Q: A tryptophan sits on a strand of y4jC, an uncharacterized Sinorhizobium fredii protein. What does the surface around it want from an 83-residue minibinder?

Target: MIGPSRGLRIMVATQPVDFRRGMNGLVALVGSALLADPYCGDIFVFRAKRCDRLRCIYWDGSGMILSTKWLESGKFIFPPVKDGALHMSPEEFSLLVAGLDWTRVKRKPVKRPTKVA

Starting binder: GEEKLQKMRWEIEFQYVRGARIGYLYLLSKYGSLKNVSLELDKEKRIVYMDIEAPDNLVGFDVIFLISKQVHEATENGSDTVQ

Predicted starting complex, target first:
Amino acid sequence: MIGPSRGLRIMVATQPVDFRRGMNGLVALVGSALLADPYCGDIFVFRAKRCDRLRCIYWDGSGMILSTKWLESGKFIFPPVKDGALHMSPEEFSLLVAGLDWTRVKRKPVKRPTKVA
Amino acid sequence: GEEKLQKMRWEIEFQYVRGARIGYLYLLSKYGSLKNVSLELDKEKRIVYMDIEAPDNLVGFDVIFLISKQVHEATENGSDTVQ
């Protein structure tokens, strides 16, 4: 089995993207810029130059879904541009999507039996 | 601590109209009774529009994760939730 084995995986692209790109354009960008498989079931997150907008694209097993969110007030706190791309925990992603500071909340490692060991 | 209302807007585009219908009905069933939520489906564009003003940020998390699971399960079963 190739792809996610358990848990939610989120990859955040730090370079802004022109949101005039549609679903197909972002699928292509996952492959060409992030060197990842857009159909693997991971959530791929893109940002605009404006910090009040983000997009998530992901394959749900039967179709591609492109979710665009923007805040009426406040701004998303995006990772530094020079990081390229980074993985986020679901807890960090939840804060990012809410427009909150995901960098100041301590991550809590969770010890759980897994099949990947 | 103090509760803060957060105003959020989502546009959720689905590759297929079937997914958009299922996603819309799911969101309507979960949030449609809330006074501070507005939902609209554009079948031609396959987009669900959702405007929320809420104190709890977890509503946004449901939009990303729970819609995907619901649409996938409905598609796998061959069912098509009525409009």

A: Each variant is compared with the template, the best binder so far. All structures and binding effects are computed rather than measured, and may be mistaken.

Q: Would E to P at position 2 with H to S at 72 be preferred over the start?

A: No, predicted binding is far worse. Binder E2 has no steady contact, while H72 hydrogen-bonds to the backbone of target D60. The variant cannot be placed reliably, and either substitution could be responsible.

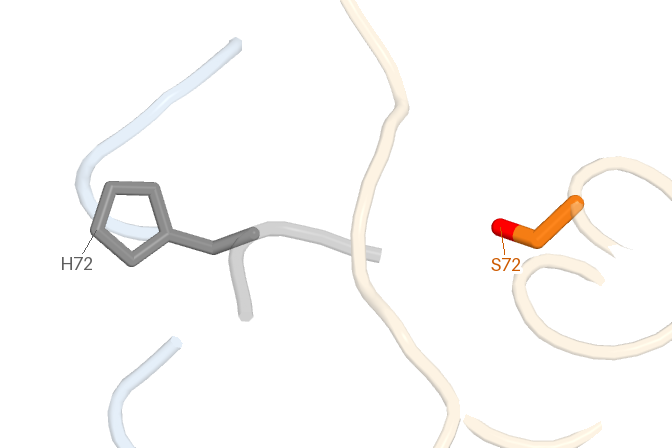
H to S at 72, with the old binder overlaid on the new pose: old side chain gray, new orange, and target residues blue, though none is near enough here. The close-ups each come from a single predicted structure, whose polar contacts are dashed; some don't hold up in repeat predictions, and the text doesn't count them.

Q: Say we put in K to S at position 7, Q to Y at 15 and I to L at 64. Gain, loss or no change?

A: A large predicted loss, with no dependable pose. In the template, K7 and Q15 pair with the target backbone at E72 and M64, and I64 rests against target Y58, F93 and V97. The damage cannot be assigned to one site.

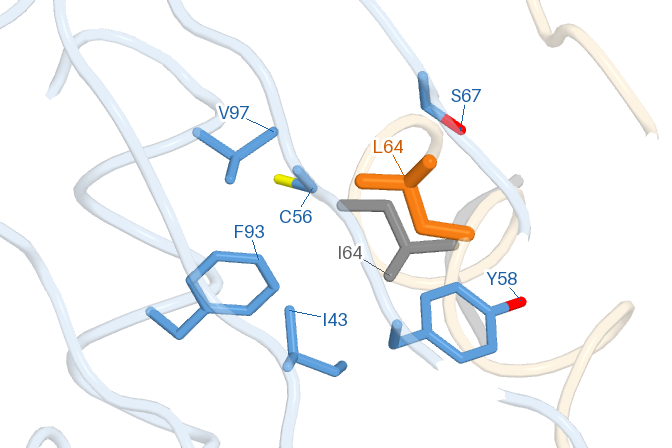
I to L at 64, with target Y58, F93 and V97.

Q: Do F to R at position 65 and H to S at 72 improve binding?

A: No, predicted binding stays about the same. Position 65 gives up most of its packing with target L8, I43 and F93, and 72 lets go. New contacts from binder F61 and I67 may compensate.

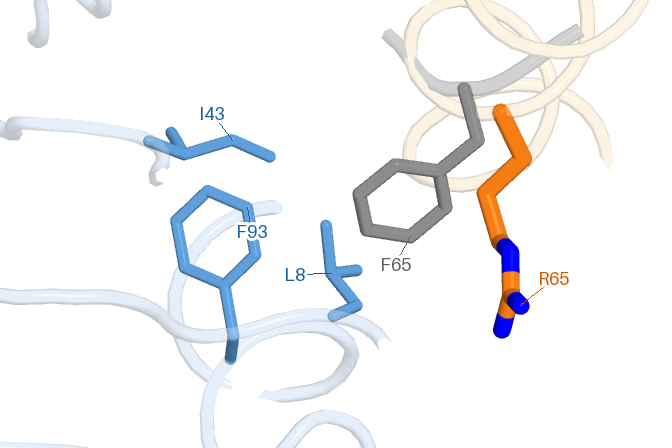
F to R at 65, with target L8, I43 and F93.

Q: Could K to W at position 7 and F to N at 61 boost affinity?

A: Yes, slightly, in the prediction, and this becomes the template. Binder W7 still touches target E72 but loses the backbone bond, and N61 leaves target F93 and S94. The gain may arise elsewhere, as binder V63 adds a backbone hydrogen bond to target Y58.

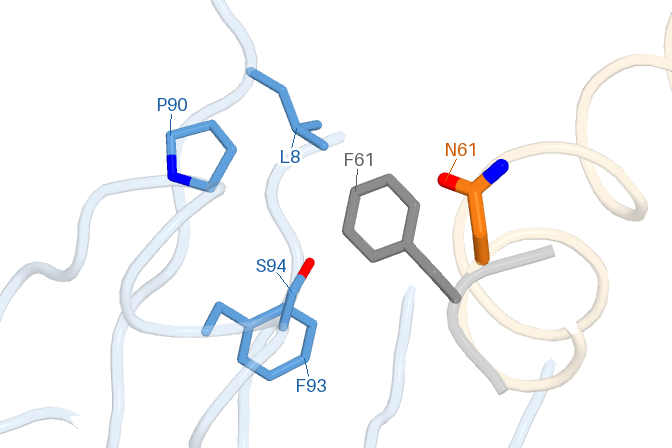
F to N at 61, with target F93 and S94.

Q: Would D to N at position 56, F to V at 65 and S to P at 68 beat that template?

A: No, the template is predicted to bind far better. Its D56 forms a salt bridge with target K69, while F65 and S68 lie against the target's sheet. The variant has no trustworthy pose to explain the drop.

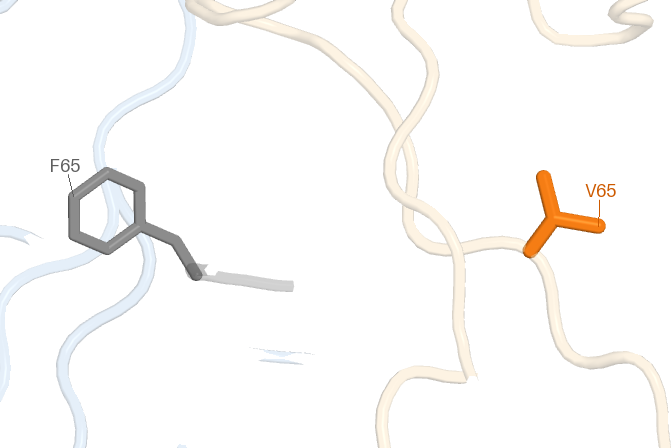
F to V at 65, with the old binder overlaid on the new pose and no target residue in range.

Q: Suppose we make W to L at position 10 and E to R at 11. Gain, loss or neither?

A: A large computed loss, again without a reliable pose. Binder W10 spans target S67, K69 and V97, and E11 pairs with the backbone of target T68. Leucine may cover too little surface, but the charge reversal could also matter.

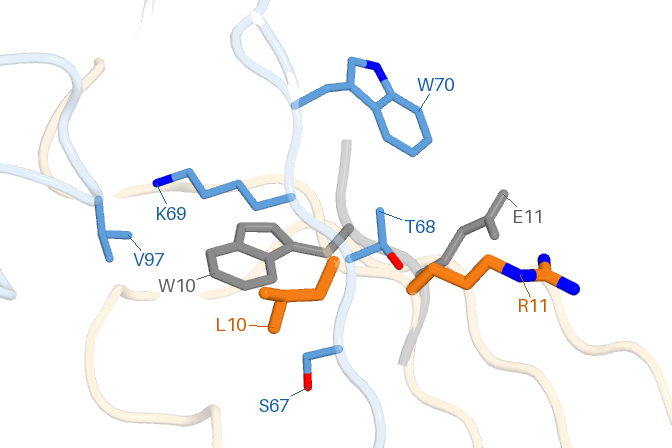
W to L at 10 and E to R at 11, with target S67 through W70 and V97.

Q: Do W to K at position 7, G to H at 19 and S to P at 68 help?

A: Yes, predicted binding goes up, and all three carry forward. Binder K7 regains its backbone bond with target E72. H19 reaches target D60 and S62, where glycine offers no side chain, and P68 adds target I65 to serine's contacts with Y58 and D60. Any of these may contribute.

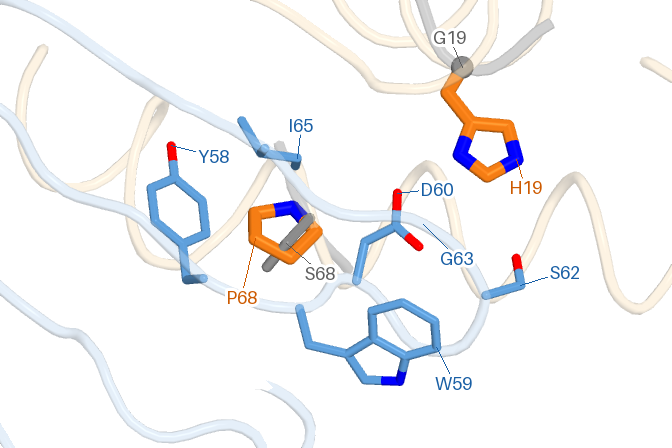
S to P at 68 and G to H at 19, with target Y58, D60, S62 and I65.

Q: Could D to N at position 56, N to Y at 57 and T to V at 75 raise affinity?

A: No, it is expected to stay level. Position 57 extends from target A98 to hydrogen-bond with K69, S73 and G74, while 56 and 75 change little. Lost packing at binder I64 and P68 may cancel the benefit.

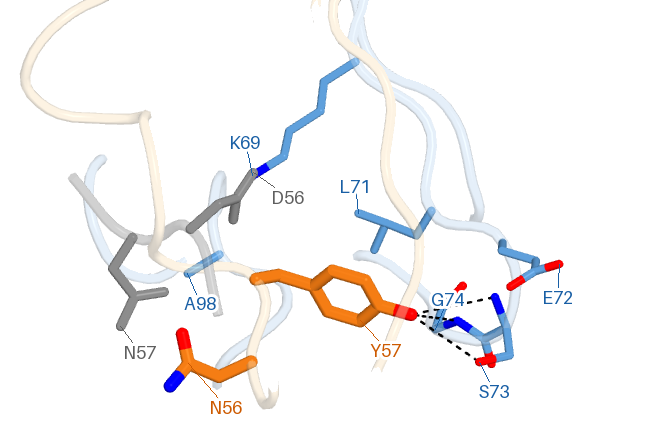
N to Y at 57 and D to N at 56, with the old binder overlaid on the new pose, near target K69, S73 and A98.

Q: Would D to N at position 56, F to V at 65 and I to L at 67 be preferred?

A: No, the modelled template probably binds better. Binder V65 keeps target L8 but loses F93, L67 loses a faint touch on target I65, and 56 stays out of contact. Thinner hydrophobic packing is a plausible cause.

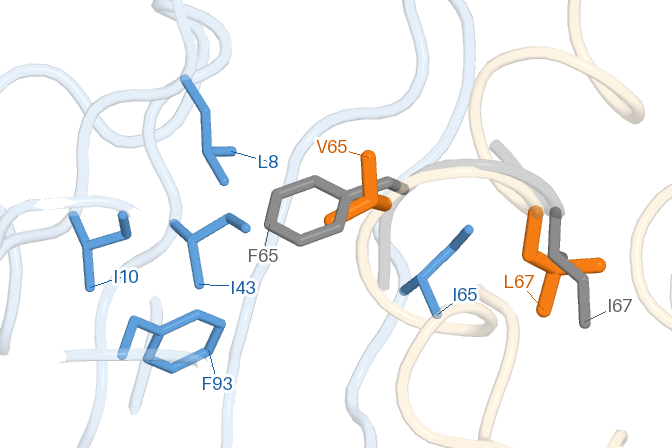
F to V at 65 and I to L at 67, with target L8, I65 and F93.

Q: Say we combine D to N at position 56, N to Y at 57 and N to F at 61. Gain, loss or no change?

A: A predicted gain, giving a new template. Binder N56 now meets target A98, Y57 only grazes it, and 61 still has no steady contact. The same substitutions at 56 and 57 are neutral alongside valine at 75, so restoring F61 or keeping T75 may matter, though the contacts explain little.

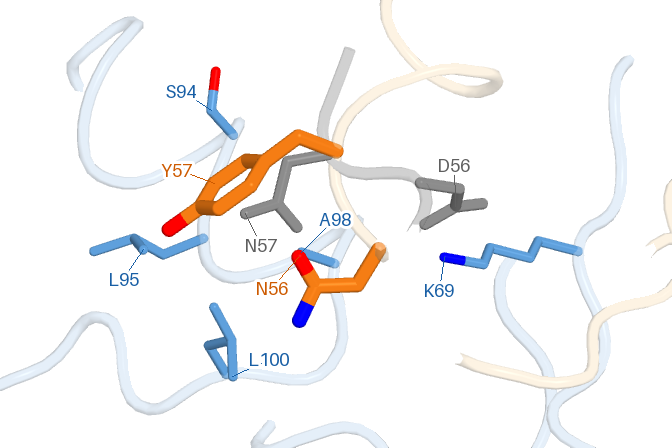
N to Y at 57 and D to N at 56, with target S94, A98 and L100.

Q: Do E to V at position 11, N to L at 56 and I to L at 64 strengthen binding?

A: No, it is predicted to stay about the same. Binder V11 keeps the backbone bond to target T68, which needs no particular side chain. Position 56 moves from target A98 to L100, and 64 retains target Y58 and F93.

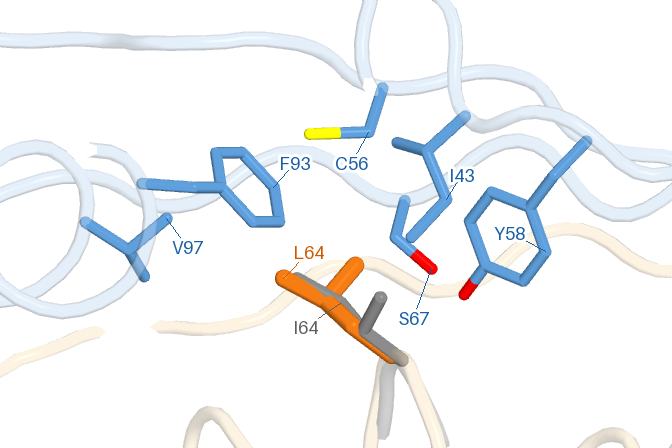
I to L at 64, with target C56, Y58 and F93.

Q: Could H to N at position 19, V to I at 63 and T to V at 75 boost affinity?

A: No, predicted affinity falls sharply. Binder N19 hydrogen-bonds to target S62 instead of packing against it, but 63 loses its bond to target Y58 and 75 leaves S62. Distant binder Q6 also changes partners, suggesting a wider shift.

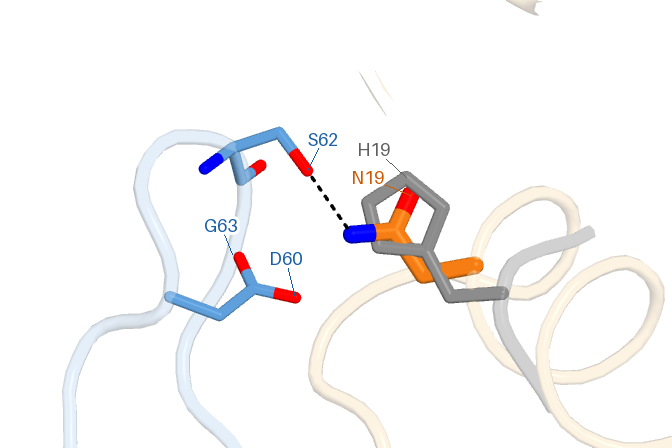
H to N at 19, with target D60, S62 and G63.

Q: Would M to S at position 8, P to S at 68 and H to S at 72 be favored?

A: No, the template is predicted to bind better. Binder S8 keeps target K69, but S68 loses target D60 and I65, and S72 loses target G61 and S62. Binder W10 also sheds contacts, so the interface may be looser overall.

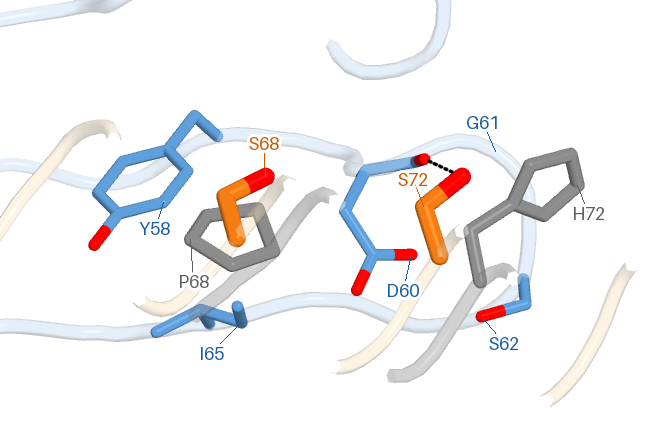
P to S at 68 and H to S at 72, with target Y58, D60 and S62.

Q: Suppose we make Y to R at position 16, F to W at 65 and H to Q at 72. Gain, loss or neither?

A: A slight predicted loss. Position 16 grazes target S62 either way, and W65 adds target I10. Binder Q72 barely reaches the target's D60 to S62 loop, which histidine holds, and that may outweigh the extra packing.

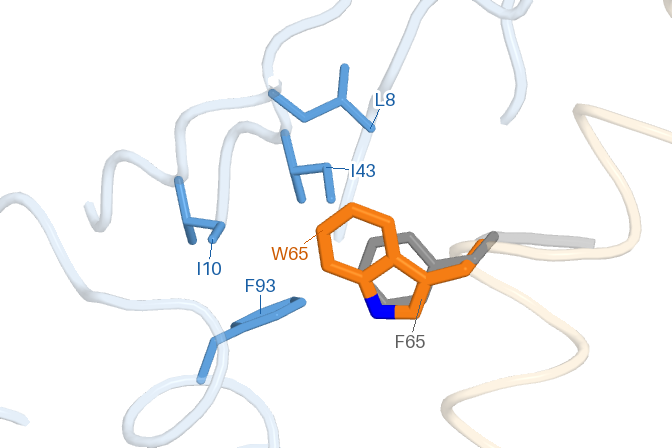
F to W at 65, with target L8, I10, I43 and F93.

Q: Do H to N at position 19, Y to N at 57 and H to L at 72 improve binding?

A: No, modelled binding is far worse. Binder L72 still covers that loop but loses the hydrogen bond to target S62, while N19 gains one and 57 remains marginal. These local changes hardly explain so large a drop.

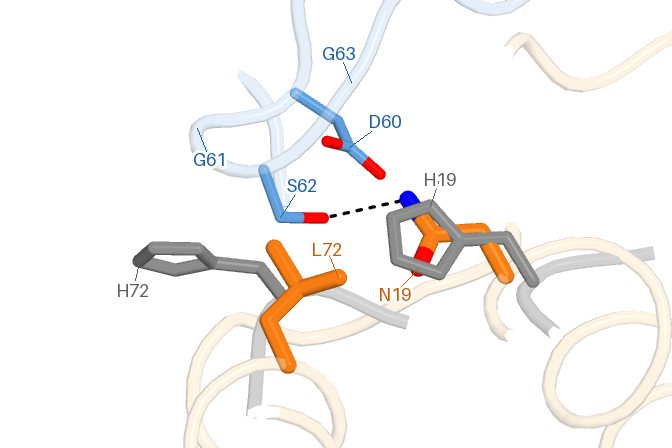
H to L at 72 and H to N at 19, with target D60 through G63.

Q: Could H to N at position 19 and Y to E at 57 raise affinity?

A: No, a steep fall is predicted. In the template, H19 lies against target S62 and Y57 brushes target A98, but the variant has no credible pose. Every variant with N19 fares far worse, which suggests histidine matters, although that substitution never appears alone.

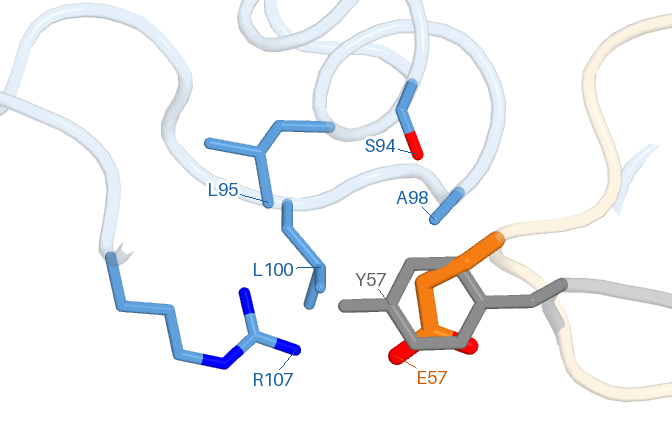
Y to E at 57, with target S94, A98 and R107.

Q: Which design ranks highest?

A: The one with G to H at position 19, D to N at 56, N to Y at 57 and S to P at 68. It is predicted to bind far better than the start, with a confidently modelled interface.

Its sequence: GEEKLQKMRWEIEFQYVRHARIGYLYLLSKYGSLKNVSLELDKEKRIVYMDIEAPNYLVGFDVIFLIPKQVHEATENGSDTVQ

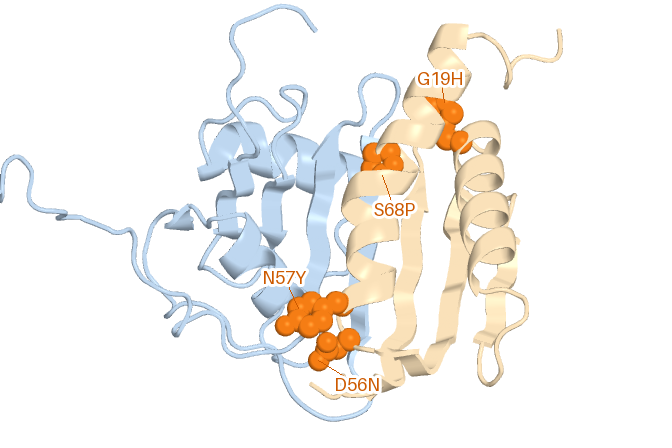
The final complex, target pale blue and binder pale orange, with side chains that differ from the start as orange spheres.

Q: So what does this target want?

A: The predictions favor a binder strand, running from K7 into Q15, that pairs its backbone with the target from E72 to M64. A broad side chain, W10, covers target S67, K69 and V97, while position 11 tolerates valine.

On the binder's second helix, they favor isoleucine or leucine at 64 and phenylalanine at 65 against the hydrophobic patch around target F93, although one variant tolerates arginine at 65. The backbone of binder V63 and the compact ring of P68 engage target Y58. Histidines at 19 and 72, able both to pack and to hydrogen-bond, appear to suit the target's polar D60 to S62 loop.

The predictions argue against asparagine at 19, valine at 65, and leucine at 10 combined with arginine at 11. All of these come from grouped substitutions, so individual effects remain inferences.